The target is Cdkl2 from Acrasis kona: MKRIFTVIDLRVNHDKEIPLRADVRLENHRWEATSSRNDILSVSLKPGMQPGVKYPNHNATFVCRGLRAGQATVTFVYRLPNDTVELQKRRVIFNVLNK

The starting nanobody, numbered sequentially along its chain: QVQLQESGGGLVQAGGSLRLSCAASGSISRKSLMGWYRQAPGKEREFVAGITSSGSTSYADSVKGRFTISRDNAKNTVYLQMNSLKPEDTAVYYCAVEQFRDTDDPFGDWNSEIYWGQGTQVTVSS

Modelled complex:
């Protein structure tokens, strides 16, 4: 069985926002993101997101920024921070392009 | 397939306590949330409490400090200890198991499947 991954083309010095929904019933659980190649593509939580507080919605938006031509995979996991149980995982492949 | 069997409901006076149990049969993923919802007559079903396989808990504001959820992973059983019961806690209580799945689409809907029990009546008299 062959899986089709989401692939995004992104130019160097451009950003792509990835919005992710949260389950507000899971107190202190949040989305976390990592890049397989931080020298190619950075990922960071958009400012103003505040996990673990009394808000009706803990949705997260991550900003992925192209840094250098190449390919990187961003992995998003939803869990209690540092827990080994990952309730949901999502992956995005970025092709970072010079022009 | 997951099947759920609740027990422990009944009639109790205000200020009293009840303990609900829910046994799950079938395969339960480690990526799961077990919990309780309730529905009073004429009202929508509402979340009460949930617990993940790692033991992380969540409670509705209306029950915090009075209800405690716990989980026995070896038995696939979840418990709800209900203390200081009030007439407004009167409802049918439903056990639920939500099993989460990974996806390769970060823009897709929340990827999970939820299984429901038949419900157990809790009645709190004044």
């Amino acid at each position: 069985m062959k899986r089709i991954f989401t692939v995004i083309d992104l130019r160097v010095n451009h950003d792509k926002e990835i919005p992710l929904r949260a389950d507000v019933r899971l107190e202190n659980h949040r989305w976390e993101a990592t890049s397989s190649r931080n020298d190619i593509l950075s990922v960071s939580l958009k400012p103003g997101m505040q996990p673990g507080v009394k808000y009706p919605n803990h949705n997260a938006t991550f900003v992925c920024r192209g840094l250098r031509a190449g390919q990187a995979t961003v992995t998003f996991v939803y869990r209690l921070p540092n827990d080994t149980v990952e309730l949901q995982k999502r992956r995005v492949i970025f092709n970072v392009l010079n022009k | 397939q997951v099947q759920l069997q609740e027990s422990g409901g009944g009639l109790v006076q205000a200020g009293g306590s009840l303990r609900l149990s829910c046994a799950a049969s079938g395969s339960i993923s480690r990526k799961s949330l077990m919990g309780w919802y309730r529905q009073a007559p004429g009202k929508e079903r509402e979340f009460v409490a949930g617990i993940t396989s790692s033991g992380s808990t969540s409670y509705a504001d209306s029950v915090k400090g009075r209800f405690t959820i716990s989980r026995d992973n070896a038995k696939n059983t979840v418990y709800l200890q209900m203390n200081s019961l009030k007439p407004e806690d009167t409802a049918v209580y439903y056990c639920a198991v939500e099993q989460f799945r990974d996806t390769d689409d970060p823009f897709g809907d929340w990827n999970s499947e939820i299984y429901w029990g038949q419900g157990t009546q809790v009645t709190v008299s004044s």

All structures and outcomes described here were computed predictions, not experimental measurements.

## Mutant 1

S56->L/S58->R/T103->S probably ranked worse than the parent, the starting design. In CDR2, S56 had grazed the target and S58 had hydrogen-bonded to the backbone of target R25, while CDR3's T103 paired with the target K89 backbone. The mutant had no reliable pose, leaving the cause open.

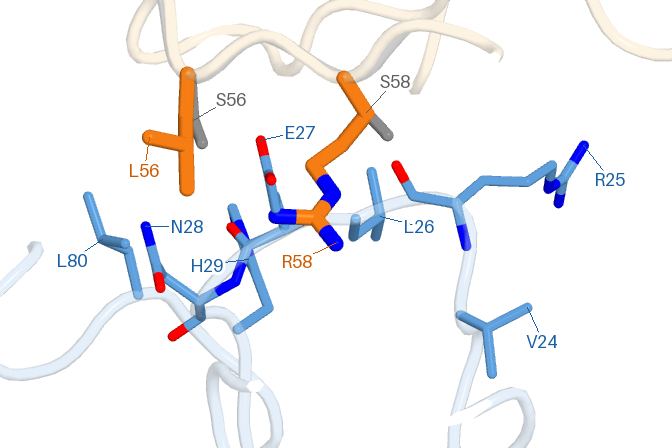
S58->R and S56->L overlaid on the parent's pose near target R25, E27 and H29, with old side chains gray, new ones orange and target residues blue. Each close-up shows one of several predicted models, with close polar atoms joined by dashes; the text counts only contacts that most of the models share.

## Mutant 2

K31->N/T52->V scored below the parent. CDR1's K31 had hydrogen-bonded to the target E86 backbone and rested on L87, whereas CDR2's T52 made only glancing contact. The shorter asparagine may have lacked lysine's reach, but no dependable pose emerged to show it.

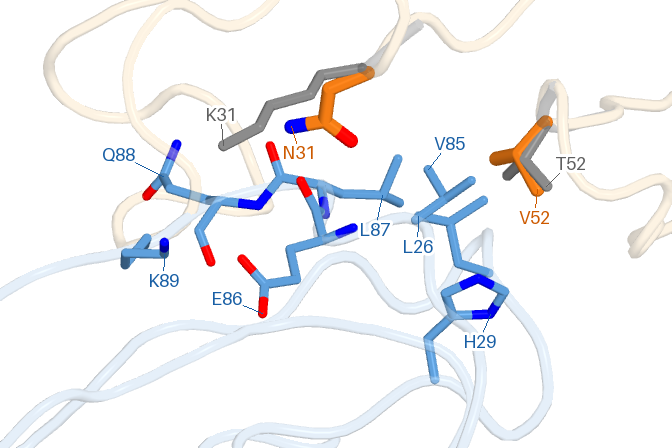
T52->V and K31->N overlaid on the parent's pose near target L26, E86 and L87.

## Mutant 3

S56->Y/E98->D/F100->V also ranked worse, and its placement was uncertain. In CDR3, E98 had formed a salt bridge with target R25, and F100 had lain against target L87. Shortening both could have weakened those contacts, though the bulkier Y56 may also have mattered.

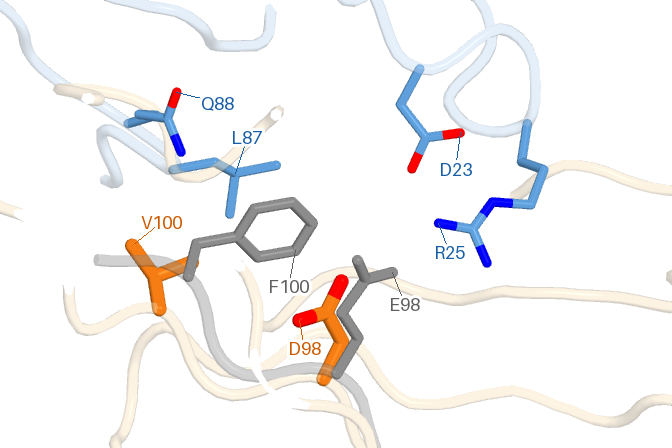
F100->V and E98->D overlaid on the parent's pose near target D23, R25 and L87.

## Mutant 4

Q99->K/G108->A, both in CDR3, scored below the parent. Q99 had no lasting contact, and G108 had hydrogen-bonded through its backbone to target R90. Without a trustworthy pose, neither substitution could be blamed.

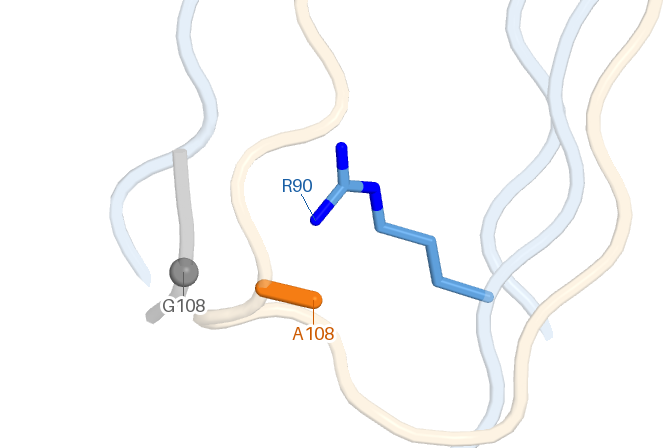
G108->A beside target R90.

## Mutant 5

S53->V/S54->Y/P106->V ranked better and became the parent. In CDR2, V53 made no stable contact, but Y54 traded serine's hydrogen bond with target D83 for one with H29 and packed against H29, L80 and V85. In CDR3, V106 kept proline's contacts with target T6, R90 and V92, reached F76, and added a backbone hydrogen bond to T6, plausibly using the amide hydrogen that proline lacks. Binder E98 also lost an unfavorable approach to target D23. Both new packing surfaces may have helped, but neither was tested alone.

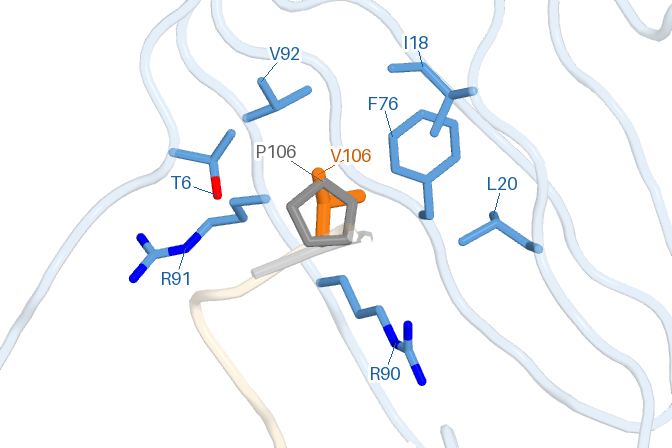
P106->V among target T6, F76, R90 and V92.

## Mutant 6

With K31->P/S56->V/F100->Y, the design scored far below its new parent and had no credible pose. K31 had touched target L87, S56 had been peripheral, and F100 had packed against target L26 and L87. Proline may have distorted CDR1, or tyrosine's hydroxyl may have suited the leucines poorly.

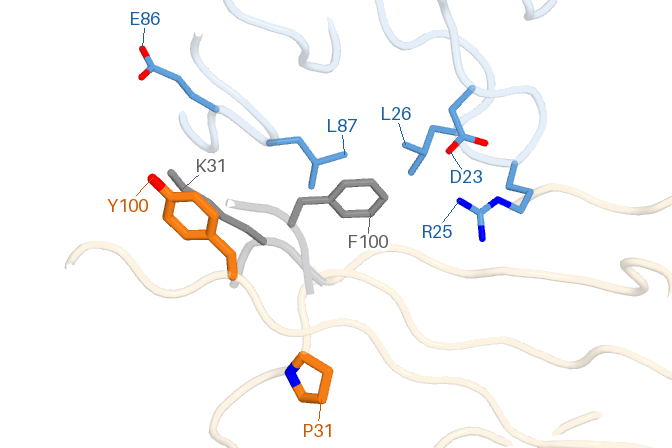
F100->Y and K31->P overlaid on the parent's pose near target L26, E86 and L87.

## Mutant 7

S32->T/L33->S/D102->V ranked far worse. In CDR1, S32 had only brushed target L87, but L33 had covered R25 and L26. CDR3's D102 had hydrogen-bonded to the target K89 backbone. Serine offers little nonpolar surface and valine's side chain cannot hydrogen-bond, so two contacts were at risk, although the pose was too uncertain to confirm either loss.

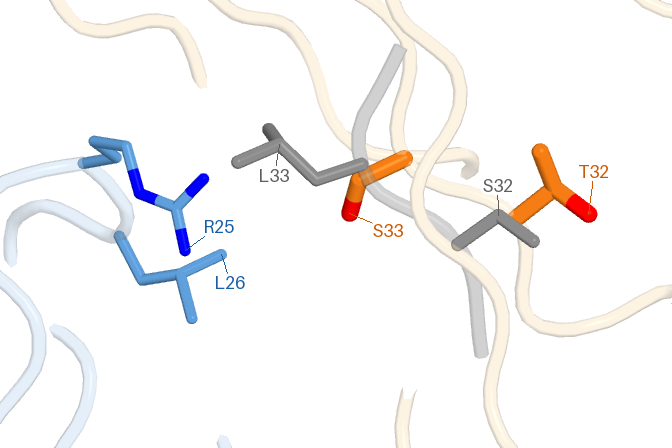
L33->S and S32->T overlaid on the parent's pose near target R25 and L26.

## Mutant 8

T103->L alone scored below the parent. Leucine preserved the backbone pairing with target K89 and the packing on R90, and binder D105 gained a hydrogen bond to target T6. The contacts did not explain the decline, though a small, polar, beta-branched residue may better suit this target strand.

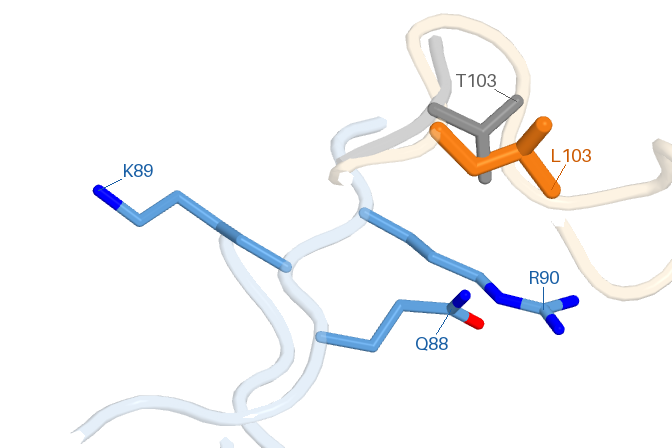
T103->L beside target Q88, K89 and R90.

## Mutant 9

I114->K ranked better and was carried forward. Neither side chain at this CDR3 position held a contact with the target. Elsewhere, binder T103 gained a backbone hydrogen bond to target Q88, and binder K31 left target L87. Any benefit was presumably indirect, perhaps through the loop's conformation.

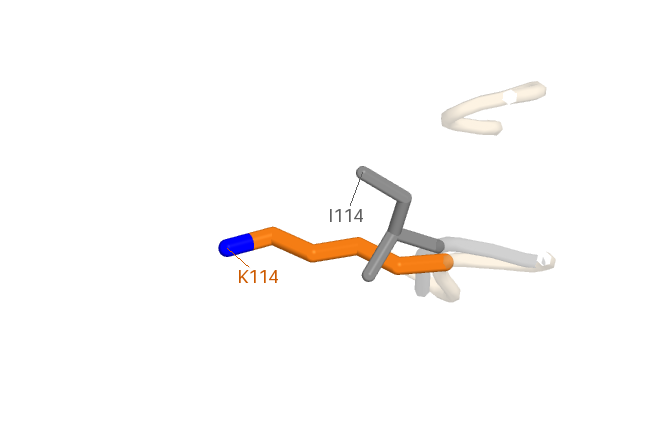
I114->K, with no target residue close enough to be drawn.

## Mutant 10

The CDR2 substitutions T52->V/V53->S/S58->Y scored far below the parent. Positions 52 and 53 had little or no contact before or after. S58 had hydrogen-bonded to target E27 and the R25 backbone, whereas Y58 lost both bonds, bonding to H29 and packing on L26, E27 and H29. Binder F100, T103 and W110 also lost contacts, suggesting that the larger ring may have displaced the nanobody.

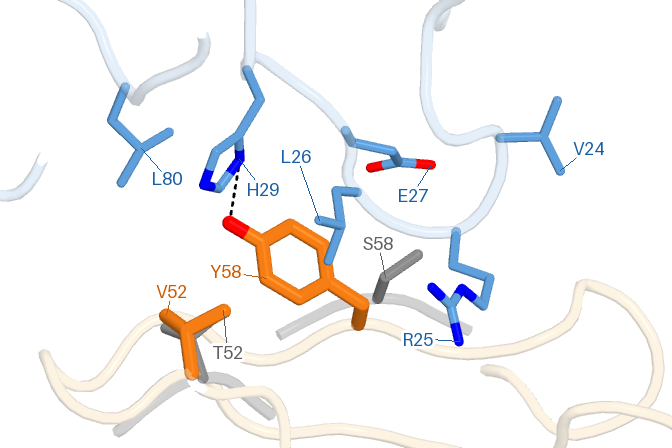
S58->Y and T52->V near target R25, L26, E27 and H29.

## Mutant 11

Y54->G/R101->D ranked worse. Glycine gave up the hydrogen bond to target H29 and the packing on L80, V85 and L87. CDR3's D101 kept arginine's backbone bond to target Q88. Losing the ring was the more visible explanation, although the charge reversal could have contributed.

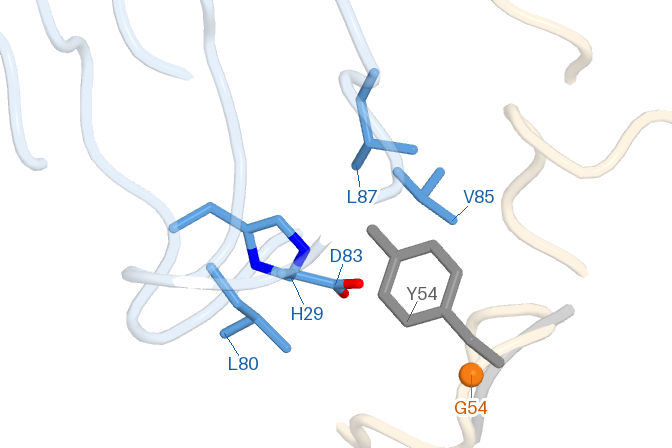
Y54->G facing target H29, L80, V85 and L87.

## Mutant 12

F100->W scored about level with the parent, which was retained. Tryptophan covered target L26 and L87 as phenylalanine had, so the site appeared to accept either ring. Binder K31 and W110 gained packing, while T103 lost its bond to target Q88.

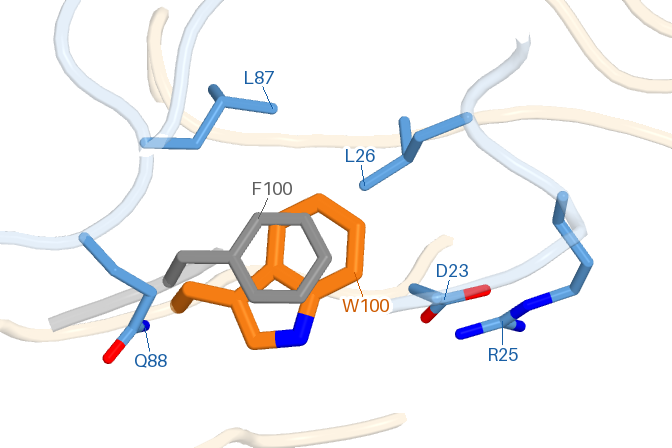
F100->W beside target L26 and L87.

## Mutant 13

V106->Q/G108->Q ranked worse than the parent. V106 had packed on target T6, F76 and R90, with backbone bonds to T6 and R90. Q106 merely lay against F5 and T6, and Q108 lacked glycine's backbone bond to R90. A polar residue at 106 may have unseated this stretch of CDR3.

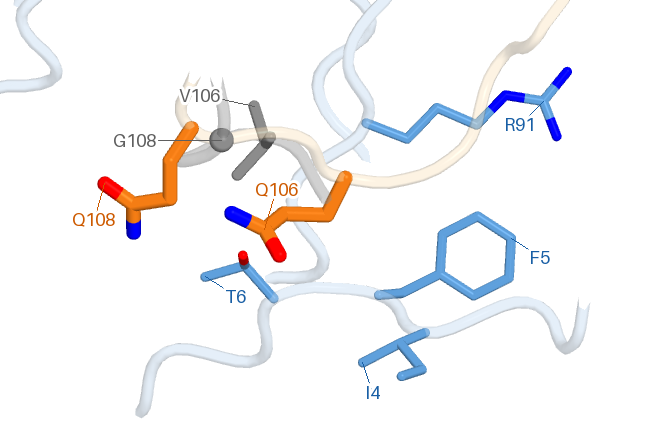
V106->Q and G108->Q near target F5, T6 and R91, with the parent overlaid on the new pose.

## Mutant 14

S56->H left the ranking essentially unchanged and was not kept. Where serine had only skimmed the target, histidine hydrogen-bonded to the E27 backbone and packed on H29 and L80. However, binder Y54 lost target L80 and binder S58 lost its packing on target R25, so the gains may have been offset.

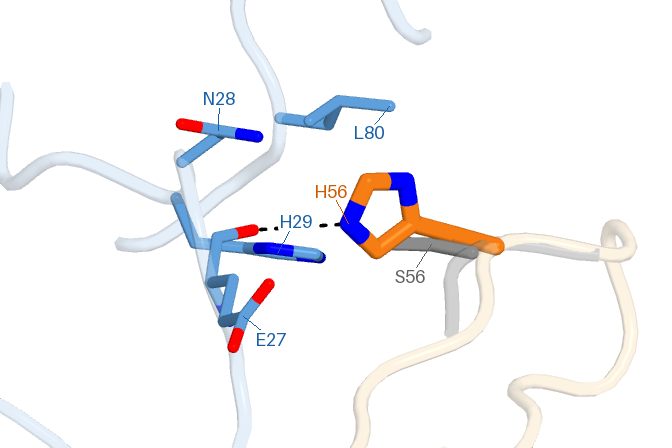
S56->H beside target E27, H29 and L80.

## Mutant 15

Y54->R/D105->E scored below the parent. Arginine formed a salt bridge with target D83 and still touched V85, but lost H29, L80 and L87. CDR3's position 105 remained marginal to target T6 and R90. The ion pair was apparently a poor exchange for tyrosine's broader contact, though E105 was not tested separately.

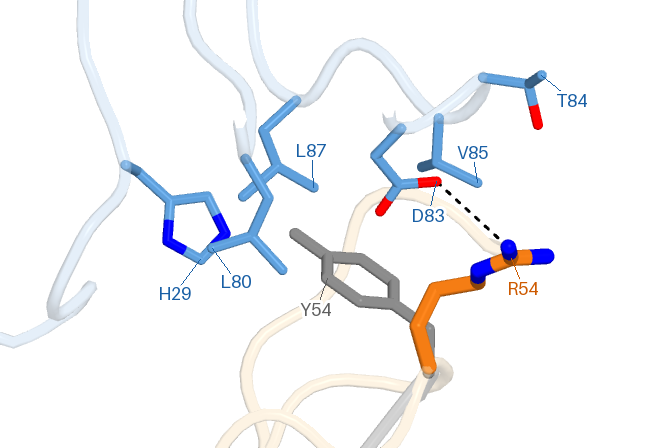
Y54->R near target H29, L80, D83 and V85.

## Mutant 16

F100->W/G108->Q ranked better and replaced the parent. W100 still covered target L26 and L87, and Q108 kept the backbone bond to R90. Nearby, binder T103 gained a hydrogen bond to target R90 and binder D104 paired with the R91 backbone, while binder R101 and D102 released target Q88 and K89. Because W100 alone had been neutral, Q108 seemed to help in its company, perhaps by shifting CDR3 along the target strand.

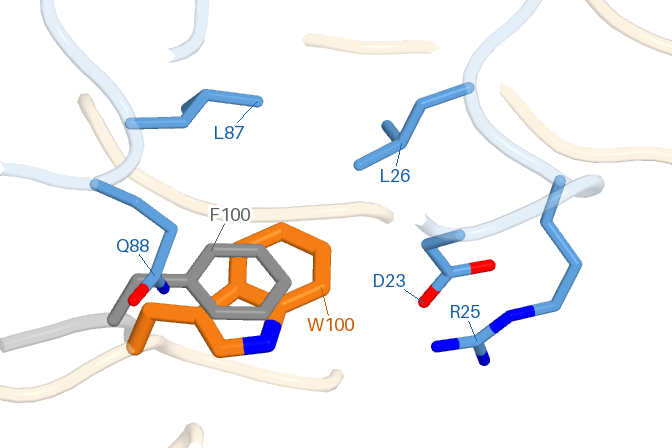
F100->W beside target R25, L26 and L87.

## What the target favors

The best design was mutant 16, which carried S53->V/S54->Y/F100->W/P106->V/G108->Q/I114->K. It ranked far better than the start and had a confidently predicted interface.

Its sequence: QVQLQESGGGLVQAGGSLRLSCAASGSISRKSLMGWYRQAPGKEREFVAGITVYGSTSYADSVKGRFTISRDNAKNTVYLQMNSLKPEDTAVYYCAVEQWRDTDDVFQDWNSEKYWGQGTQVTVSS

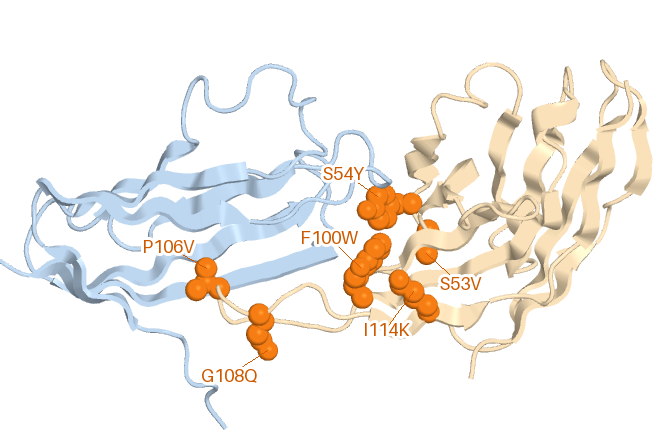
The whole final complex, with the target pale blue, the binder pale orange and side chains that differ from the start as orange spheres.

The predictions favored a CDR3 that hydrogen-bonded along the target's Q88 to R91 strand, with threonine at 103 and a compact hydrophobic residue at 106. They also favored phenylalanine or tryptophan at 100 over target L26 and L87, tyrosine at 54 against target H29, L80 and V85, and lysine at 114, away from the interface.

Other contacts persisted without being tested individually. Binder L33, Y37, F47, S58 and E98 surrounded target R25, and binder K31 held target E86 and L87. Binder W110 lay against target R21 to D23, W31 and Y78. Salt bridges joined binder K64 and D109 to target E27 and R21, respectively.

The predictions disfavored leucine at 103. Less certainly, because these substitutions came in combinations, they argued against bulk at 58, loss of the ring at 54, glutamine at 106, and shrinking L33, E98 or F100.